Fitting a nanobody to Coemansia P53 and DNA damage-regulated protein 1

This site on P53 and DNA damage-regulated protein 1 from Coemansia poses a mixed chemical problem: largely hydrophobic strands lie beside helices rich in charged side chains, and one nanobody surface has to accommodate both. All structures and binding effects here are computed predictions, not experimental findings.

Target sequence: MEAARRRQRLEALAEDVLADRQLAADYARKKQENSDALHRLREQARRTRPGSRLATSTLSMGDFFLVVPTATAQDMVAGAQRELEAAIGEVRQRLESNARRLRELQSSA

Starting nanobody: QLQLVESGGGLVQAGGSMRLSCAASRNIKNYGTGWHRQAPGKQRELVAKIFSEYTYYADSVKGRFTISRDNTKNTVYLQMNSLKVEDTAVYYCAAGSLLTSRIYWGQGTQVTVSS

Backbone model:
């Protein structure tokens, strides 16, 4: 009875750790994609600066494609980057805590 | 993570009006949101989408449908006027962002337009 409950706790915690590792990897991949997009938007703005106040860019939000002014696109991607940085930090903190708990639970046998 | 729940569908006579609502489980300020529809035997198609002040409409609904959003209620609306029998479909709310590659979908609400 105690051994079965301990095994269930171990399995649940291990699943949480694995899920958080995947989530962190997904966020990091998206952050890199957005970083690349931001650099391209900034380069486009520099090359078309004279007389290009109406320049637009296409943003992809999954299969949602938005045509917006390039400055708006830059602001949206920069804001998303700050949110991703915060989300990555939160997941990493939770991952560190849960990984430590997992090691402690495994060593208490 | 993000849950979307549609409401407002039902039966309506051709030429009539109907408003669909989509309630989101969290703040949608940074999401692109919209409506798709799927008629029997057809593929799901985009109807309208909105982010901030930027909107898009499929040609088949321009001038008849209006998408809007209330960020304080985390709700997306589709006002459908001058409804036609060919507007009969299941209507799905959808949301996407720059934070993930995932598209979030609601369960759908049936709209049936009778002649």
């Amino acid at each position: 009875m105690e051994a079965a409950r301990r095994r269930q706790r171990l399995e649940a915690l291990a699943e949480d750790v694995l899920a958080d590792r995947q989530l962190a990897a997904d966020y990091a991949r998206k952050k890199q994609e957005n970083s690349d997009a931001l650099h391209r938007l900034r380069e486009q703005a520099r090359r078309t600066r004279p007389g290009s106040r109406l320049a637009t860019s296409t943003l992809s939000m999954g299969d949602f494609f938005l045509v917006v002014p390039t400055a708006t696109a830059q602001d949206m991607v920069a804001g998303a980057q700050r949110e991703l940085e915060a989300a990555i930090g939160e997941v990493r903190q939770r991952l560190e805590s849960n990984a430590r708990r997992l090691r402690e639970l495994q060593s208490s046998a | 993570q993000l849950q979307l729940v549609e409401s407002g569908g039902g039966l309506v006579q051709a030429g009539g009006s109907m408003r669909l609502s989509c309630a989101a489980s969290r703040n949608i300020k940074n999401y692109g949101t919209g409506w798709h529809r799927q008629a029997p035997g057809k593929q799901r198609e985009l109807v309208a989408k909105i982010f901030s002040e930027y909107t898009y409409y499929a040609d088949s609904v321009k001038g008849r449908f209006t998408i809007s959003r209330d960020n304080t209620k985390n709700t997306v609306y589709l006002q459908m006027n001058s409804l036609k029998v060919e507007d009969t479909a299941v209507y799905y709310c959808a949301a996407g962002s720059l934070l993930t590659s995932r598209i979030y979908w609601g369960q759908g609400t049936q709209v049936t337009v009778s002649s």

Numbering is sequential along each chain, with no antibody scheme. Each design is compared with the working design, meaning the best so far.

1. Tyr54 to Arg in CDR2 comes with Ser101 to Gly and Ile103 to Leu in CDR3. Tyr54 rests on target Val68 and Pro69, Ser101 grazes target Lys30 and Gly62, and Ile103 lies against target Gly62 and Asp63. This binder is predicted to underperform the working design badly. No reliable pose emerges. Putting a charge on a nonpolar patch may contribute, but the three changes cannot be separated.

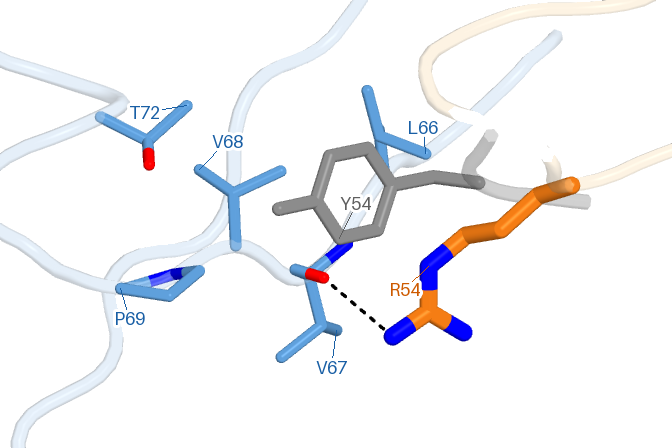
Tyr54 to Arg near target Leu66, Val68 and Pro69, with the old side chain gray, the new one orange and target residues blue. In every panel, a dashed line is a polar contact in that particular model; a bond that most other predictions lack is treated as absent in the text.

2. Ser97 to Asn, Leu98 to Ile and Ile103 to Val all fall in CDR3. Ser97 brushes target Met61 and Gly62, and Ile103 meets target Gly62 and Asp63. Leu98 nestles among target Met61, Met76, Val77 and Ala80, its backbone hydrogen-bonding to Asn34. Carrying these changes, the binder is expected to attach less firmly. Its placement is uncertain, so contacts cannot explain the loss.

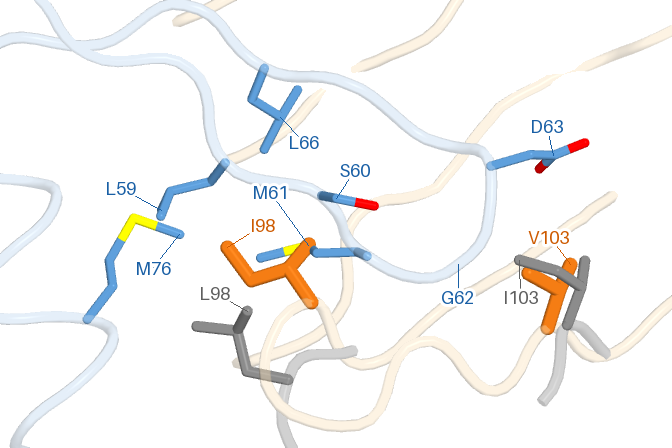
Leu98 to Ile and Ile103 to Val, overlaid on the earlier pose near target Met61, Gly62, Asp63 and Met76.

3. Leu98 to Ser and Ile103 to Glu make two CDR3 positions polar, the first facing the target's Met61 patch and the second its Gly62 and Asp63. For this binder, the pair is predicted to hinder binding. There is no dependable pose, though an acid beside target Asp63 could be repelled.

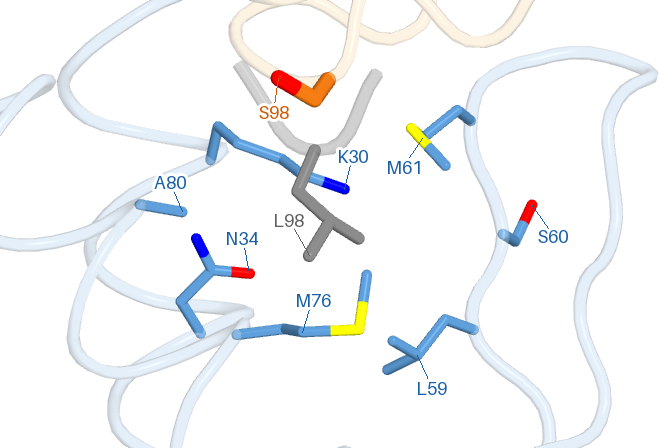
Leu98 to Ser with target Asn34, Met61, Met76 and Ala80.

4. Lys29 to Arg in CDR1 joins Phe51 to Tyr in CDR2 and Leu98 to Ser. Lys29 has no lasting contact, Phe51 sits on target Met61, Leu66 and Met76, and Leu98 shares both methionines. The variant is expected to bind much more weakly than the working design. It has no well-defined position on the target, and no single change can be blamed.

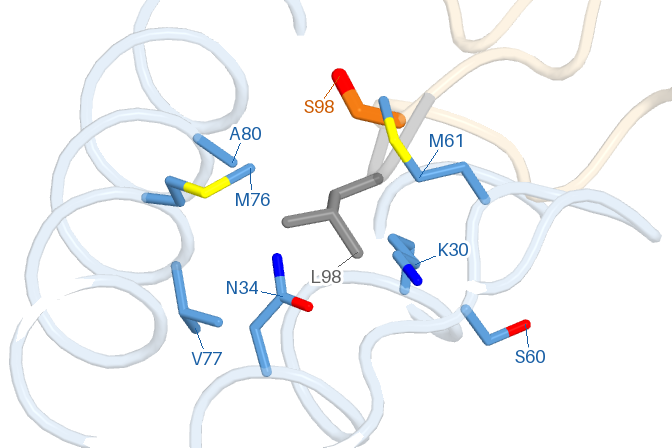
Leu98 to Ser with target Met61, Met76, Val77 and Ala80.

5. Gly96 to Ile and Ser101 to Asp alter two light CDR3 contacts, with target Met61 and with target Lys30 and Gly62 respectively. Predicted engagement of the target intensifies, and this becomes the working design. Ile96 presses on target Phe64, while Asp101 forms a salt bridge with target Lys30 despite nearby Glu33. The pose also shifts: binder Lys29 pairs with target Glu83, Tyr54 reaches target Met76 and Leu99 reaches target Tyr27. Binder Asn30 and Leu98 lose their hydrogen bonds, and Leu98 leaves target Met76. Added nonpolar burial and charge pairing plausibly outweigh those losses.

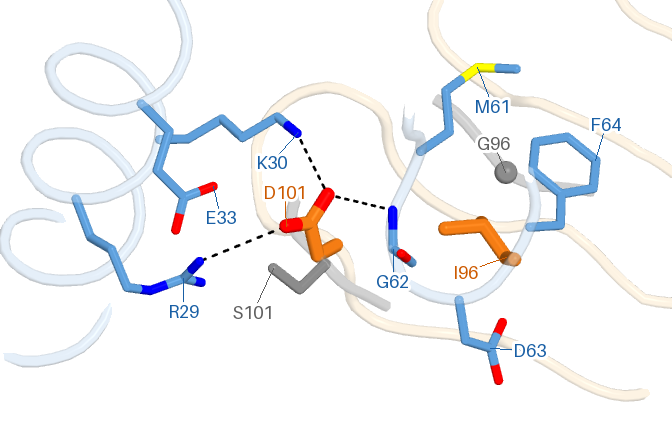
Ser101 to Asp and Gly96 to Ile with target Lys30, Glu33, Met61 and Phe64.

6. Thr33 to Ile in CDR1 accompanies Phe51 to Tyr and Tyr56 to Glu in CDR2. Thr33 skims target Phe64, Phe51 covers target Leu66 and Met76, and Tyr56 has no consistent partner. The binder is predicted to rank alongside the working design, which stays. Ile33 and Tyr51 keep the old contacts, while Glu56 lies on target Leu66 and hydrogen-bonds to the Val67 backbone. These extra contacts bring no evident net gain here.

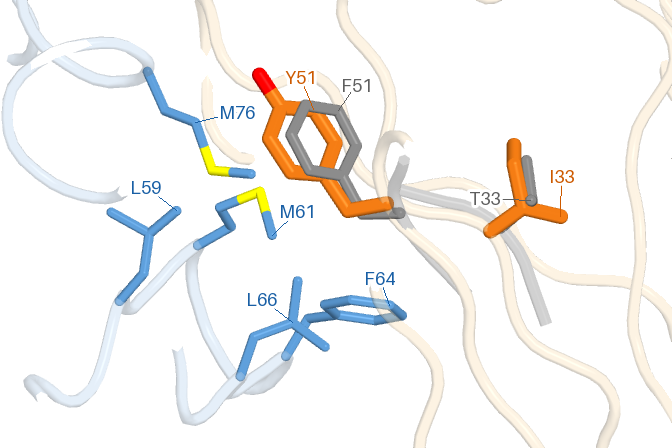
Phe51 to Tyr and Thr33 to Ile with target Phe64, Leu66 and Met76.

7. Lys29 to Gln, Leu98 to Arg and Leu99 to Tyr come together. Lys29 pairs with target Glu83, Leu98 touches target Met61, and Leu99 lies against target Tyr27 and Leu84. This binder is modelled to underperform the working design by a wide margin. No trustworthy pose results. A lost salt bridge and bulkier, more polar groups on nonpolar surfaces are both possible causes.

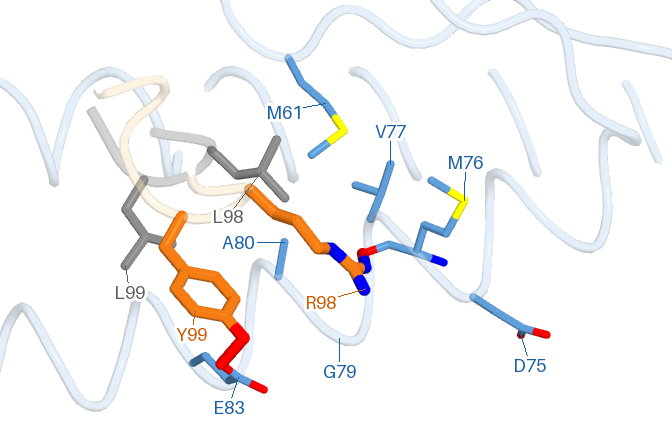
Leu99 to Tyr and Leu98 to Arg with target Met61, Met76, Ala80 and Glu83.

8. Lys29 to Gly, Phe51 to Tyr and Asp101 to Gly span all three loops. Lys29 and Asp101 form salt bridges with target Glu83 and Lys30 respectively, and Phe51 rests on target Leu66 and Met76. With these changes, the binder is expected to attach far less firmly. Its pose is unresolved. Since design 6 tolerates Tyr51, removing both charged side chains is the likelier cause, perhaps along with the flexibility glycine adds.

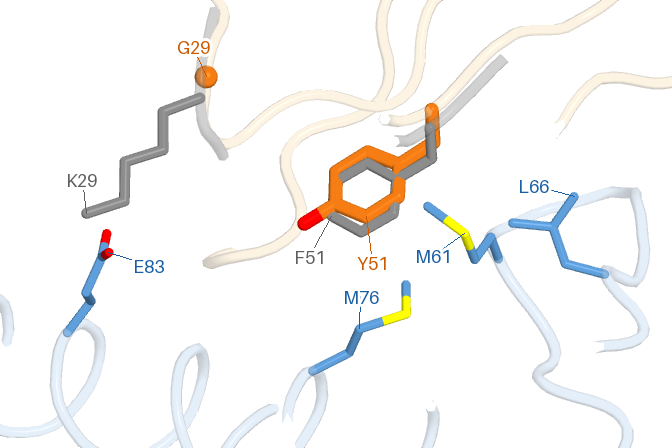
Phe51 to Tyr and Lys29 to Gly with target Met61, Leu66, Met76 and Glu83.

9. Asn30 to Asp is combined with Lys49 to Ile and Leu98 to Gly. Asn30 touches target Glu83 and Leu98 touches target Met61, while Lys49 in CDR2 lies along target Phe64 and hydrogen-bonds to the Phe65 backbone. The set is predicted to hinder binding severely. Without a reliable pose the reasons are guesses: Asp30 would face another acid, and an isoleucine side chain cannot donate a hydrogen bond.

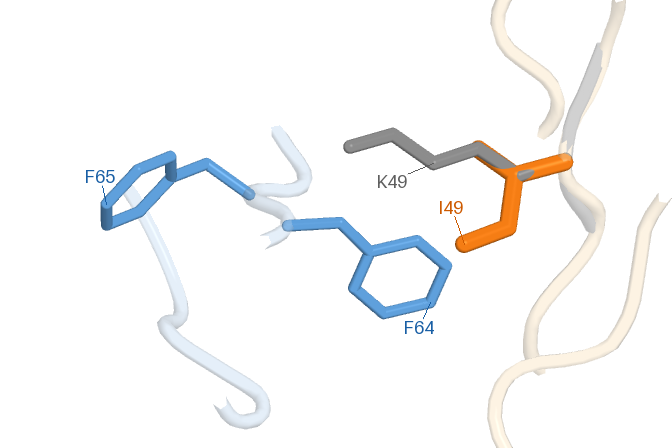
Lys49 to Ile, overlaid on the earlier pose beside target Phe64 and Phe65.

10. Thr33 to Ile and Tyr56 to Glu return, now with Leu98 to Ser. Thr33 grazes target Phe64, Tyr56 lacks a stable contact, and Leu98 meets target Met61. The variant is expected to bind much more strongly and becomes the working design. Ile33 still only skims target Phe64, Ser98 keeps target Met61, and Glu56 again engages target Leu66 and the Val67 backbone. Comparison with design 6 suggests that a smaller residue at 98 suits the shifted pose, but position 51 also differs. Ser98 appears in the weaker designs 3 and 4 too, so context probably matters.

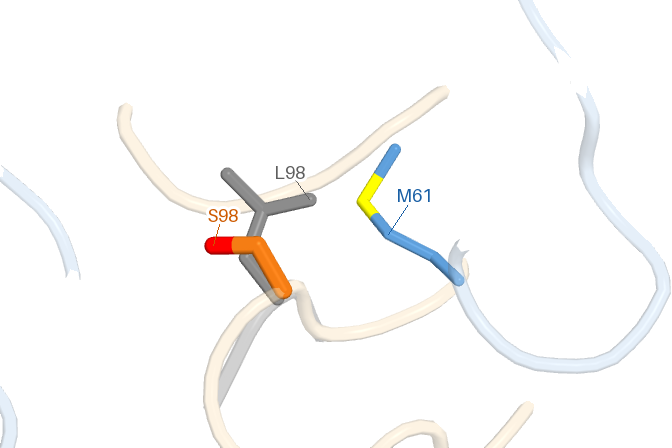
Leu98 to Ser beside target Met61.

11. Phe51 to Tyr comes with Tyr54 to Ile and Ile103 to Gln. Phe51 now contacts target Leu59, Met61, Phe64, Leu66 and Met76. Tyr54 spreads over target Leu66, Val68, Pro69 and Met76 and hydrogen-bonds to Thr72, while Ile103 has no regular partner. Modelled engagement intensifies, and all three changes carry forward. Tyr51 keeps all but target Leu59, Ile54 covers target Leu66 and Val68, and Gln103 brushes target Asp63. Binder Asn30 regains its hydrogen bond to target Glu83, which may help, although the contacts explain the gain only partly.

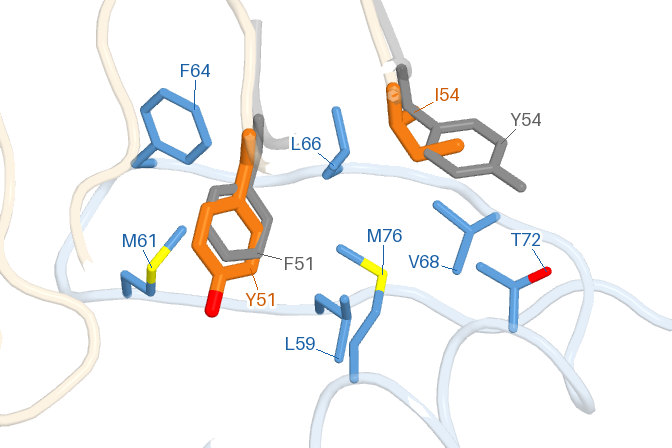
Phe51 to Tyr and Tyr54 to Ile with target Met61, Phe64, Leu66, Val68 and Met76.

12. Tyr51 to Arg and Leu99 to Asn affect separate patches. Tyr51 sits on target Met61, Phe64, Leu66 and Met76, and Leu99 on target Tyr27, Glu83 and Leu84. The binder is predicted to rank far below the working design. It cannot be placed with confidence, but charged or small polar groups are probably poor cover for these mostly hydrophobic surfaces.

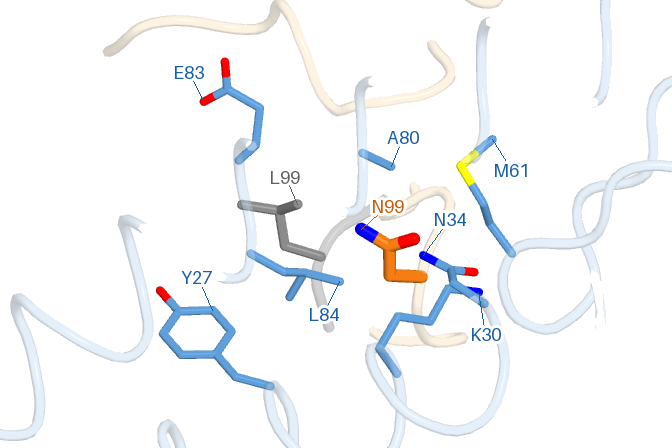
Leu99 to Asn, overlaid on the earlier pose near target Tyr27, Glu83 and Leu84.

13. Tyr51 to Gln, Glu56 to Phe and Ile96 to Leu all face the target's strands. Tyr51 and Ile96 share target Met61 and Phe64, and Glu56 holds target Leu66 and the Val67 backbone. This binder is computed to fall well short of the working design. Gln51 retains only target Met61, Phe56 moves to target Phe64, and Leu96 just grazes target Met61 and Gly62. Binder Lys49 trades target Phe65 for Met61 and Asp63. Losing both hydrogen bonds to the strand backbone, along with nonpolar cover, probably lets the binder slip.

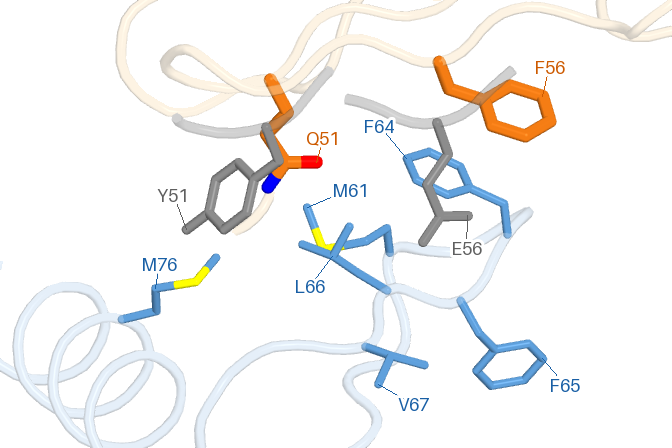
Tyr51 to Gln and Glu56 to Phe with target Met61, Phe64, Leu66 and Val67.

14. Lys49 to Leu and Glu56 to Val replace the side chains that hydrogen-bond to the backbone of target Phe65 and Val67. Carrying both, the binder is expected to attach far less firmly. Leu49 meets target Leu66, Val56 meets target Val68 and binder His36 reaches target Phe64, but Tyr51 loses target Phe64 and Ile54 loses target Leu66. Nonpolar contact apparently cannot replace the directional bonds that align CDR2 with this strand.

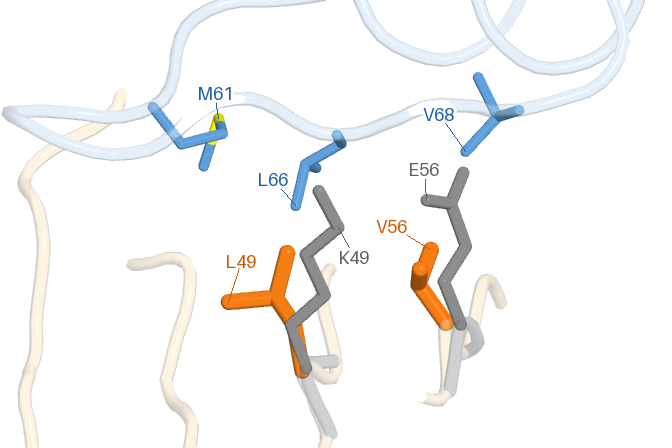
Lys49 to Leu and Glu56 to Val near target Met61, Leu66 and Val68, with the old binder overlaid on the new pose.

15. Ser52 to Lys and Ile54 to Tyr in CDR2 join Asp101 to Asn. Ser52 skims target Met76, Ile54 covers target Leu66 and Val68, and Asp101 pairs with target Arg29 and Lys30 near Glu33. The set is predicted to be roughly binding-neutral and is not kept. Lys52 rests on target Met76, Tyr54 recovers its bond to target Thr72, and Asn101 hydrogen-bonds to target Lys30 and Glu33. These gains and reduced repulsion may offset losing the salt bridges and binder Asn30's bond to target Glu83.

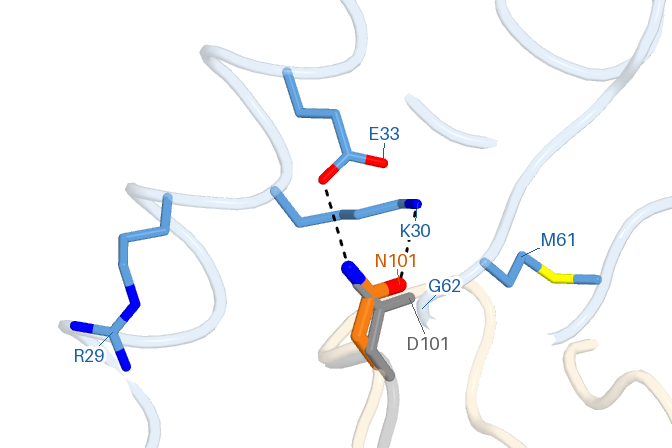
Asp101 to Asn with target Arg29, Lys30 and Glu33.

16. Ser52 to Tyr comes with Leu99 to Tyr and Asp101 to Ser. Ser52 brushes target Met76, Leu99 meets target Tyr27, Glu83 and Leu84, and Asp101 bridges target Arg29 and Lys30. Predicted engagement wanes sharply. Tyr52 hydrogen-bonds to target Glu83 and Tyr99 keeps leucine's partners, but Ser101 hardly reaches the target, and binder Thr100 loses its backbone hydrogen bond to target Arg29. A looser hold on this helix is the likely cost.

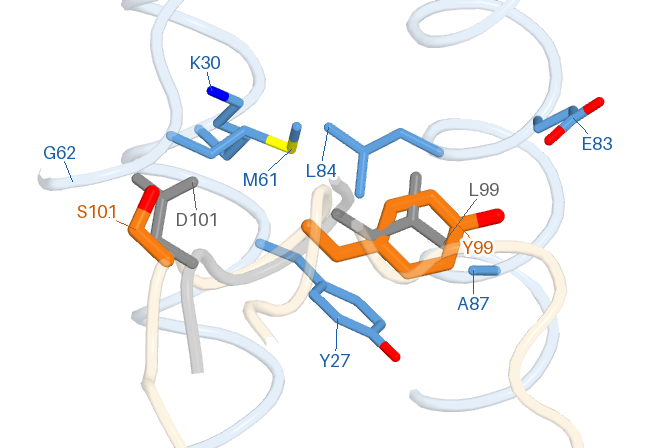
Leu99 to Tyr and Asp101 to Ser with target Tyr27, Lys30, Glu83 and Leu84.

Design 11 is the best overall, with predicted binding far stronger than the start. It carries Ile33, Tyr51, Ile54, Glu56, Ile96, Ser98, Asp101 and Gln103.

Final sequence: QLQLVESGGGLVQAGGSMRLSCAASRNIKNYGIGWHRQAPGKQRELVAKIYSEITEYADSVKGRFTISRDNTKNTVYLQMNSLKVEDTAVYYCAAISSLTDRQYWGQGTQVTVSS

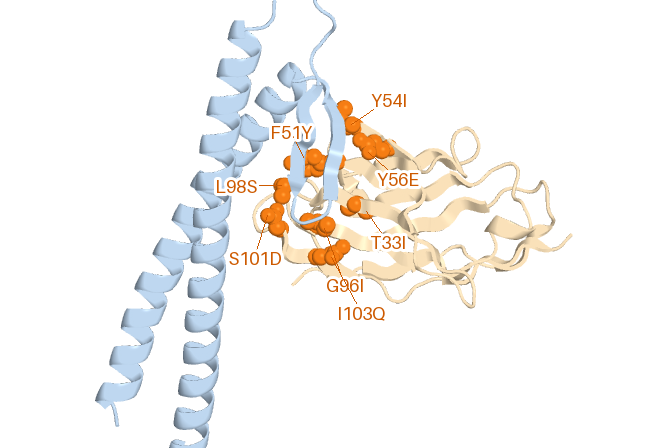
The final complex, with the target pale blue, the binder pale orange and side chains that differ from the start as orange spheres.

On the target's strands, the predictions favor nonpolar cover held in place by hydrogen bonds. That means an aromatic ring at binder position 51 and isoleucine at 96 over target Met61 and Phe64, with isoleucine or tyrosine at 54 over target Leu66 and Val68. Binder Lys49 and Glu56 supply the bonds to the strand backbone.

On the helices, they favor binder Lys29 and Asn30 facing target Glu83, Leu99 against target Tyr27 and Leu84, and Thr100 and Arg102 beside target Asp26. Binder position 101 suits aspartate or asparagine reaching target Lys30, while serine at 98 works in the later pose. They disfavor combinations that remove the ring at 51, make 49 or 56 purely hydrophobic, replace Leu99 or shrink 101, although none of these changes is tested alone.